Reading a nanobody interface on L-rhamnose mutarotase, one mutation at a time

The target is L-rhamnose mutarotase from Enterobacterales, an enzyme that interconverts the two ring forms of the sugar L-rhamnose. The sequence used here may be a single domain of it.

Target sequence: MIRKAFVMQVNPDAHEEYQRRHNPIWPELEAVLKSHGAHNYAIYLDKARNLLFAMVEIESEERWNAVASTDVCQRWWKYMTDVMPAKEGANKSPNAKKRLCK

The site on the target is built around an exposed strand running from Arg3 to Gln9, in which charged and greasy residues are mixed. Other strands contribute Tyr44, Asp46, Leu51 and Phe53. Loops add Arg49, the stretch from Pro85 to Glu88, and Arg99 with Leu100, while Lys98 sits in a helix. A binder therefore meets hydrophobic patches surrounded by a good deal of positive charge.

The binder is a nanobody, a single antibody domain that reaches its target mainly through three loops, CDR1, CDR2 and CDR3. Its residues are numbered straight along the chain, not by an antibody scheme. Both the structures and the outcomes described here are computer predictions, not laboratory measurements.

Starting binder sequence: DVQLVESGGGLVQAGGSLRVSCAASGRTFDILIMGWFRQAPGKEREFVAAIILTVDITYYADSVKGRFTISRDSAKNTVYLQMNSLKPEDTAVYYCAAILLYGGEIEVFGDDYDYWGQGTQVTVSS

In the starting model, CDR3 lies along the target's strand, and backbone hydrogen bonds join the binder's Ile106 to the target's Val7 and the binder's Val108 to the target's Ala5. CDR2 covers the target's Phe53. In the framework, the binder's Asp62 forms a salt bridge with the target's Arg3, although the binder's Lys65 places a like charge near that same arginine. Each trial below changes the best design so far, which at first is this starting binder.

Trial 1 is p.Tyr59Phe + p.Phe109His, and computed binding goes down. In the best design so far, Tyr59 in CDR2 rests against the target's Ala5, and Phe109 in CDR3 covers the target's Arg3, Lys4 and Ala5. The model places neither replacement with confidence. Histidine is smaller and more polar than phenylalanine, which may suit this surface less well, but the pair cannot show which mutation matters. Neither is kept.

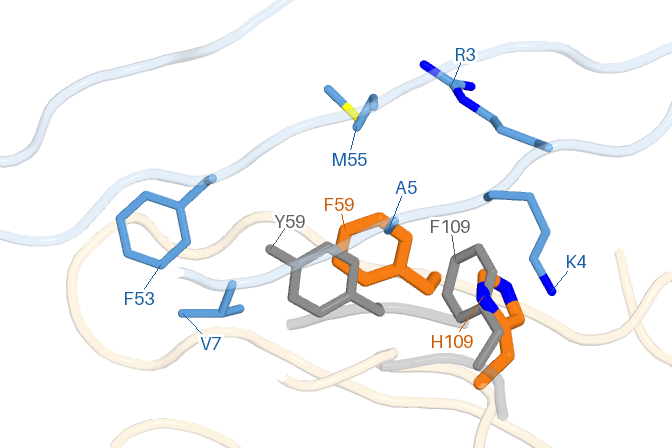
Close-up of p.Tyr59Phe + p.Phe109His, with the old side chains in gray, the new ones in orange and the target's residues, including Arg3, Lys4, Ala5 and Phe53, in blue. The close-ups each come from a single predicted structure, whose polar contacts are dashed; the text goes by what most predictions agree on, which may be fewer bonds.

Trial 2 is p.Val55Gln + p.Glu107Val, a pair predicted to diminish binding by a large margin. Val55 in CDR2 touches the target's Arg49 and Phe53. Glu107 in CDR3 forms a salt bridge with the target's Lys4 and also contacts Phe6, despite a like charge nearby at the target's Glu61. Valine cannot form that salt bridge, a likely part of the loss, though Gln55 may contribute too. The new side chains have no reliable position, and the starting binder stays in place.

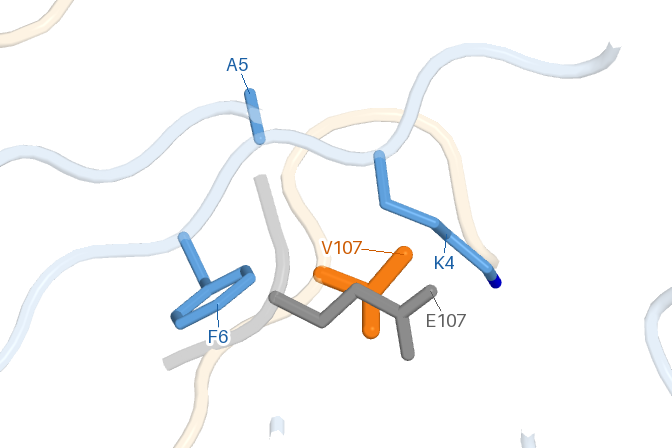
Close-up of p.Glu107Val, with the target's Lys4, Ala5 and Phe6.

Trial 3 is p.Gly104Ala + p.Phe109Ile, which comes out behind in the prediction. Gly104, in CDR3, only grazes the target, near Val7, Met8, Gln9, Pro85 and Lys87. Phe109 again gives up its contacts with the target's Arg3, Lys4 and Ala5, and neither new residue is placed with confidence. Isoleucine is greasy but has no aromatic ring, so the ring may be what counts at position 109. The added methyl at position 104 remains a second suspect, and both mutations are dropped.

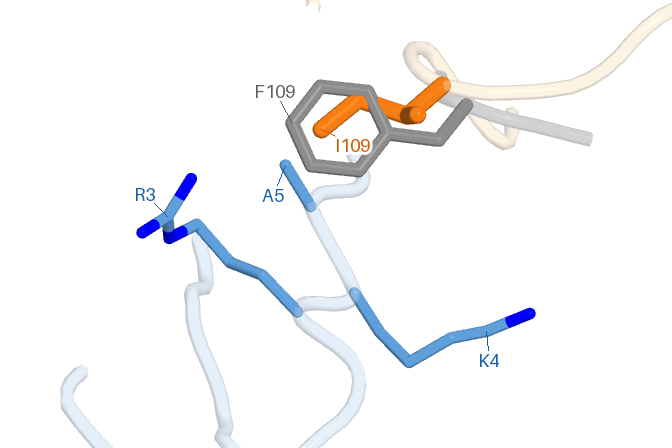
Close-up of p.Phe109Ile, with the target's Arg3, Lys4 and Ala5.

Trial 4 is p.Ile106His, and computed binding stays about level. Ile106, in CDR3, packs against the target's Val7 and also shares a backbone-to-backbone hydrogen bond with it. His106 loses the packing but keeps the hydrogen bond, which may be why so little changes. Nearby contacts shift slightly, with the binder's Leu101 moving from the target's Gln9 to Leu51. With no gain to carry forward, Ile106 stays.

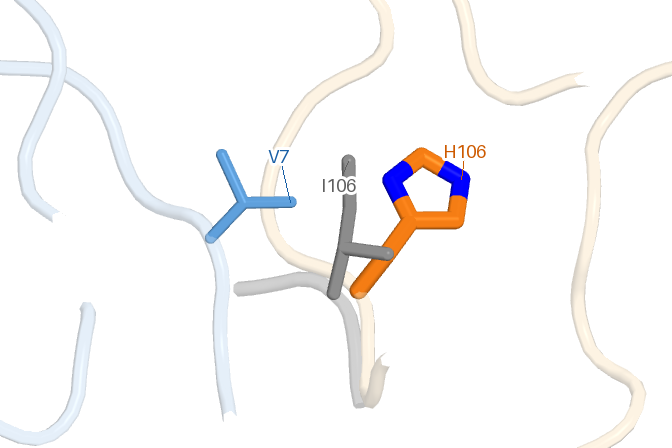
Close-up of p.Ile106His, with the target's Val7.

Trial 5 is p.Gly104Tyr + p.Asp112Tyr, computed to be unfavorable. Both positions are in CDR3. Gly104 touches the target only lightly, whereas Asp112 forms a salt bridge with the target's Lys98. Tyrosine at position 112 removes the negative charge that pairs with that lysine, and tyrosine at position 104 adds a great deal of bulk. Either could account for the drop, and the model gives no dependable position for either. The best design so far is unchanged.

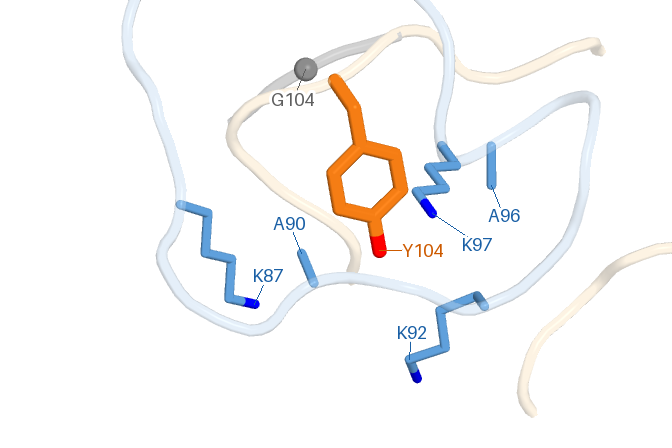
Close-up of p.Gly104Tyr, with the target's Lys87, Ala90, Lys92, Ala96 and Lys97.

Trial 6 is p.Asp30Ser, which leaves the prediction essentially where it was. Asp30 is in CDR1 and has no lasting contact with the target, and the same is true of Ser30. Removing a charge that meets nothing on the target would be expected to matter little. Asp30 is retained.

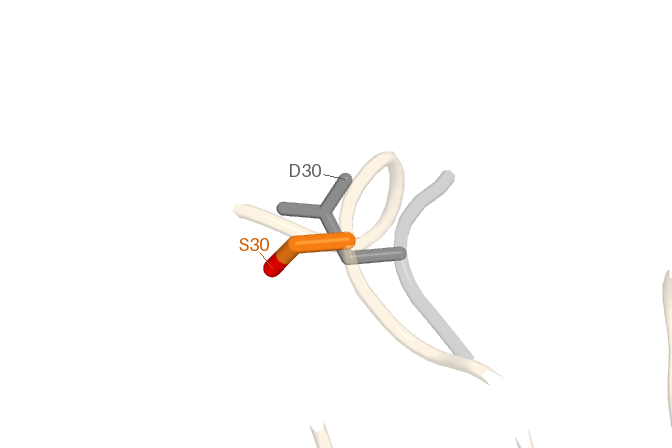
Close-up of p.Asp30Ser, where no target residue is close enough to be drawn.

Trial 7 is p.Leu101Tyr, and by the model the design is about as likely to bind as before. Leu101, in CDR3, lies against the target's Gln9. Tyr101 keeps that contact, adds a hydrogen bond to Gln9 and reaches the target's Leu51. Tyrosine is both aromatic and polar, so it can plausibly serve a mixed surface like this one, yet the extra contacts bring no computed gain. Leu101 remains.

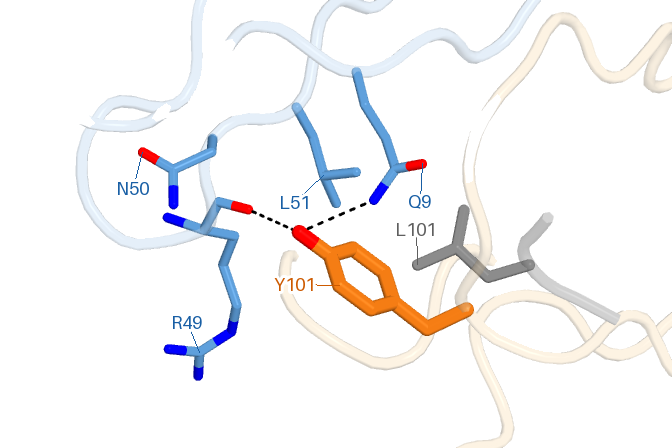
Close-up of p.Leu101Tyr, with the target's Gln9, Arg49, Asn50 and Leu51.

Trial 8 is p.Phe109Val, and this single mutation is less likely to bind, by the model. Here position 109 is tested alone. The phenylalanine that covers the target's Arg3, Lys4 and Ala5 gives way to a small aliphatic side chain with no confident placement. The result fits the idea that a broad aromatic ring is useful here, and Phe109 stays.

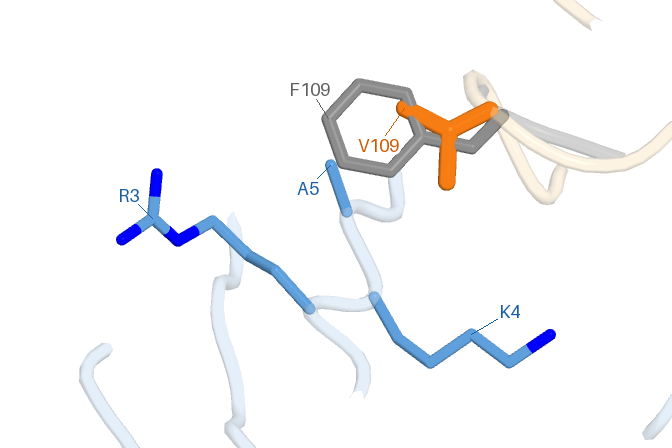
Close-up of p.Phe109Val, with the target's Arg3, Lys4 and Ala5.

Trial 9 is p.Val55Tyr + p.Ile57Phe, and it lowers computed binding. Both residues are in CDR2 and both touch the target's Phe53, with Val55 also against Arg49. The replacements are larger and aromatic, and the model cannot settle either of them. Too much bulk around Phe53 is a reasonable guess, but the pair does not separate the two positions. Both original residues are kept.

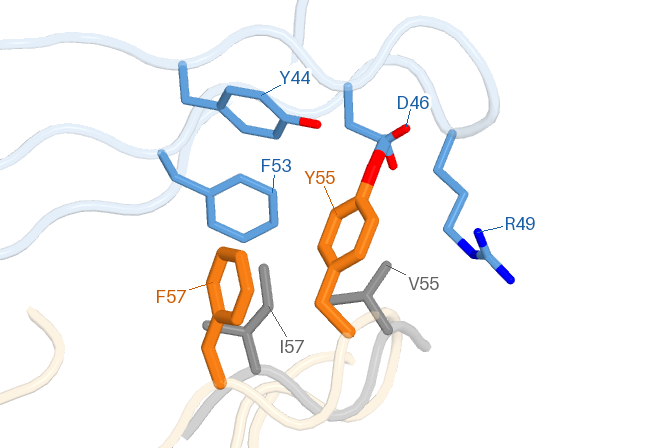
Close-up of p.Val55Tyr + p.Ile57Phe, with the target's Tyr44, Asp46, Arg49 and Phe53.

Trial 10 is p.Tyr102Asn, which is predicted to boost binding. Tyr102, in CDR3, makes only slight contact with the target's Gln9 and Glu88, while Asn102 settles against the target's Lys87. Elsewhere, the hydrogen bond from the side chain of Glu105 to the backbone of the target's Leu100 disappears, as does the salt bridge between Asp112 and the target's Lys98. A compact polar side chain may suit this charged loop better, though the contacts do not fully explain a gain that comes with two losses. Asn102 is carried forward.

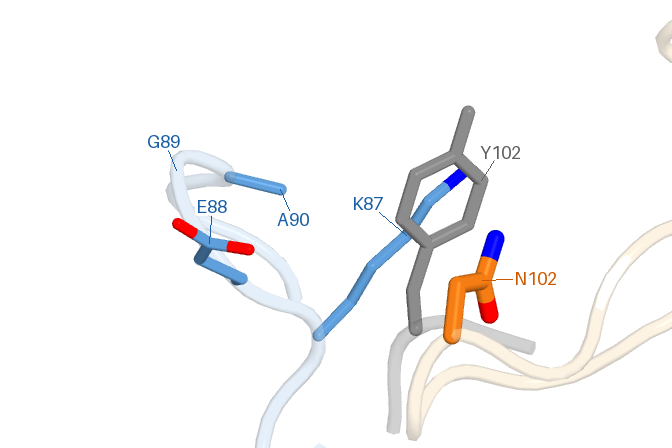
Close-up of p.Tyr102Asn, with the target's Lys87, Glu88, Gly89 and Ala90.

Trial 11 is p.Ile57Asp + p.Val108Tyr, made on the design with Asn102, and it comes out far behind in the prediction. Ile57 covers the target's Phe53. Val108, in CDR3, packs on the target's Ala5 and bonds to it backbone to backbone. The mutations put a negative charge beside an aromatic ring and a bulky side chain where a small one fitted, and neither is confidently placed. Their shares of the loss cannot be told apart, and neither is kept.

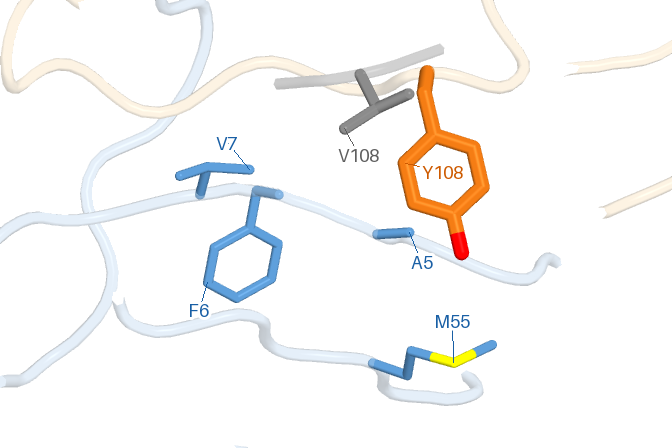
Close-up of p.Val108Tyr, with the target's Ala5, Phe6, Val7 and Met55.

Trial 12 is p.Leu32Arg + p.Gly103Asp, computed to be strongly unfavorable. Leu32, in CDR1, lightly touches the target's Val7 and Leu51, and Gly103, in CDR3, uses its backbone to hydrogen-bond to the target's Gln9. Both replacements bring charge, which a greasy neighborhood such as that around Leu32 would be expected to resist. Still, either mutation could be the main cause, and the model positions neither with any certainty. The design with Asn102 stands.

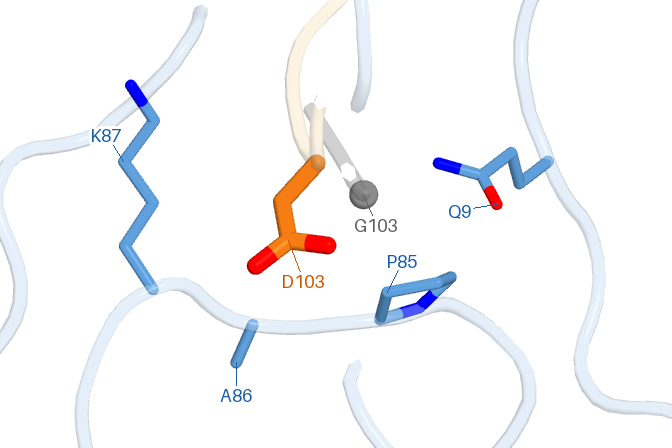
Close-up of p.Gly103Asp, with the target's Gln9, Pro85, Ala86 and Lys87.

Trial 13 is p.Leu101Phe, and computed binding falls. Phe101 packs on the target's Gln9 just as Leu101 does, so the listed contacts do not explain the drop. Phenylalanine has no polar group to offer the glutamine, which may make its extra size poor value. Leu101 is kept.

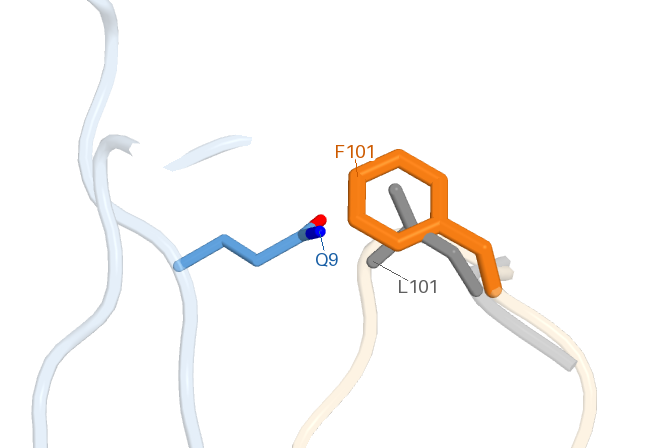
Close-up of p.Leu101Phe, with the target's Gln9.

Trial 14 is p.Ile52Lys, which makes the design much less likely to bind, by the model. Ile52 is a CDR2 residue packed on the target's Phe53. Lysine brings a positive charge into this greasy contact and has no trusted position in the model. The cost of taking that charge out of water is a probable reason for the large drop. Ile52 stays.

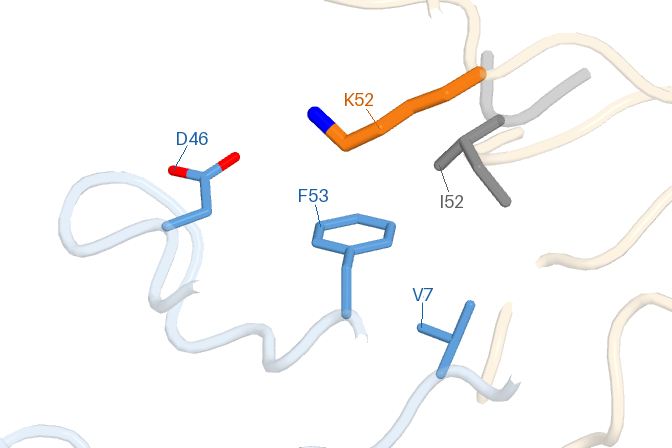
Close-up of p.Ile52Lys, with the target's Val7, Asp46 and Phe53.

Trial 15 is p.Val108Phe, predicted to diminish binding severely. Val108 is tested alone this time, at the point where it packs on the target's Ala5 and pairs with it through the backbone. Phenylalanine is just as greasy but much larger, and its position is uncertain. Size, not polarity, is therefore the likelier problem, and Val108 remains.

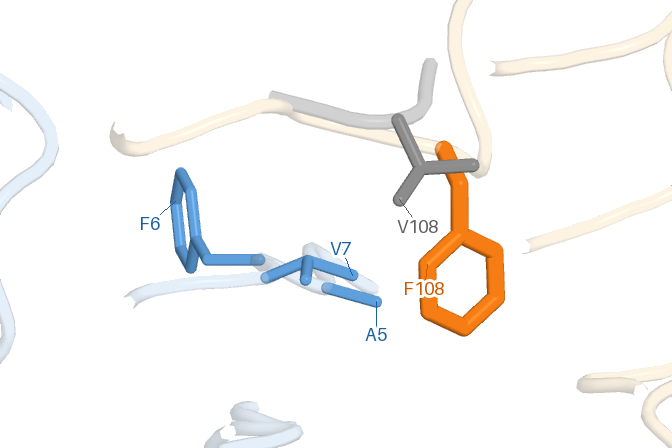
Close-up of p.Val108Phe, with the target's Ala5, Phe6 and Val7.

Trial 16 is p.Ile57Arg, and it comes out ahead in the prediction. Arg57 still packs on the target's Phe53, as Ile57 does, so the contact list alone does not account for the gain. One possibility is that the long arginine side chain covers the aromatic ring while its charge stays in water. The best design so far now carries Asn102 and Arg57.

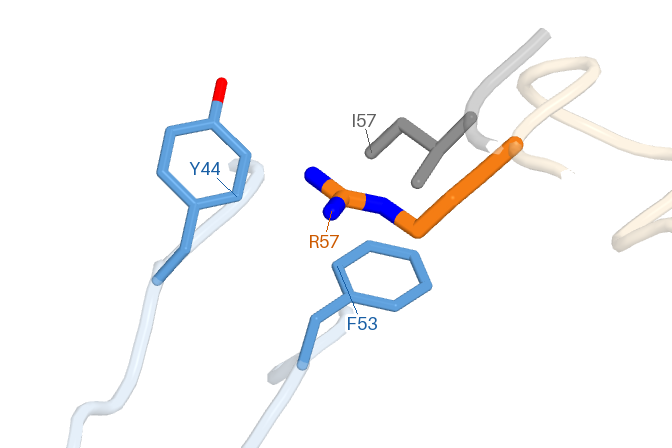
Close-up of p.Ile57Arg, with the target's Tyr44 and Phe53.

Trial 17 is p.Ile52Val + p.Glu105Pro, and computed binding goes up. Val52 keeps the contact with the target's Phe53. At position 105 in CDR3, glutamate touches the target's Phe6 and Met8, whereas proline packs on Met8, Lys98, Arg99 and Leu100. The binder's Ile33 also regains its contact with the target's Val7. Proline's uncharged, greasy ring may suit Met8 and Leu100, but the two mutations were not tried apart. Both are carried forward.

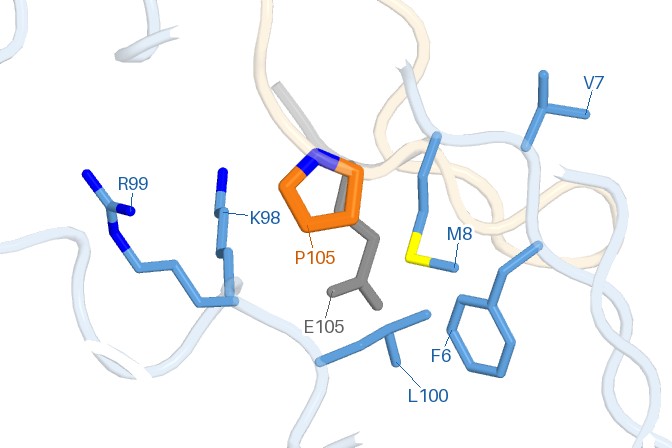
Close-up of p.Glu105Pro, with the target's Phe6, Val7, Met8, Lys98, Arg99 and Leu100.

The overall best is the design from trial 17, which combines p.Ile52Val, p.Ile57Arg, p.Tyr102Asn and p.Glu105Pro. It is predicted to bind far better than the starting binder, and the model is moderately confident of its interface.

Final binder sequence: DVQLVESGGGLVQAGGSLRVSCAASGRTFDILIMGWFRQAPGKEREFVAAIVLTVDRTYYADSVKGRFTISRDSAKNTVYLQMNSLKPEDTAVYYCAAILLNGGPIEVFGDDYDYWGQGTQVTVSS

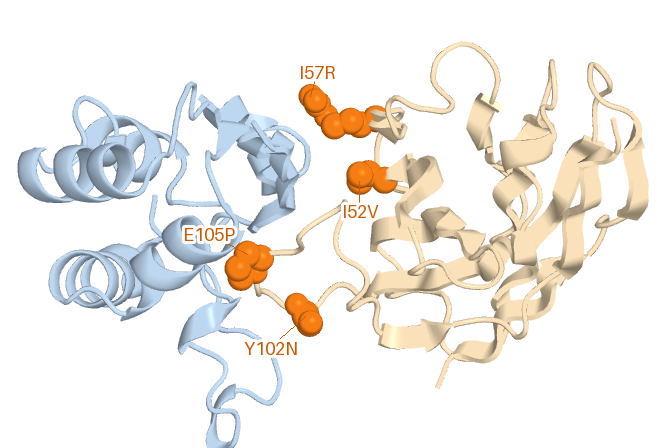
The whole final complex, with the target in pale blue, the binder in pale orange and the side chains that differ from the start as orange spheres.

What does this target want from a binder? The predictions favor a CDR3 that lies along the strand from Arg3 to Gln9. At position 108 they favor a small greasy valine, since phenylalanine alone costs a great deal. At position 109 they favor phenylalanine, because valine alone falls behind, and histidine and isoleucine also appear in losing pairs. Position 106 seems more tolerant, as histidine holds level while keeping the backbone bond. Glu107 is worth keeping for its salt bridge with the target's Lys4, though its only test came with a second mutation.

Facing the target's Phe53, position 52 calls for a compact aliphatic residue and should not be lysine. Position 57 does better with arginine than with isoleucine, while aspartate and phenylalanine there were seen only in losing pairs. Near the target's Lys87, asparagine at position 102 is favored over tyrosine. At position 101, leucine and tyrosine come out level and phenylalanine falls behind, though the two replacements were tried on different backgrounds. Proline at position 105 looks promising, but its gain is shared with Val52. Glycines 103 and 104 are best left alone until their mutations are tested singly.

The broader lesson is to match size and polarity to each patch of the target, and to be wary of counting contacts: some mutations add them without any predicted benefit, and others gain while losing some.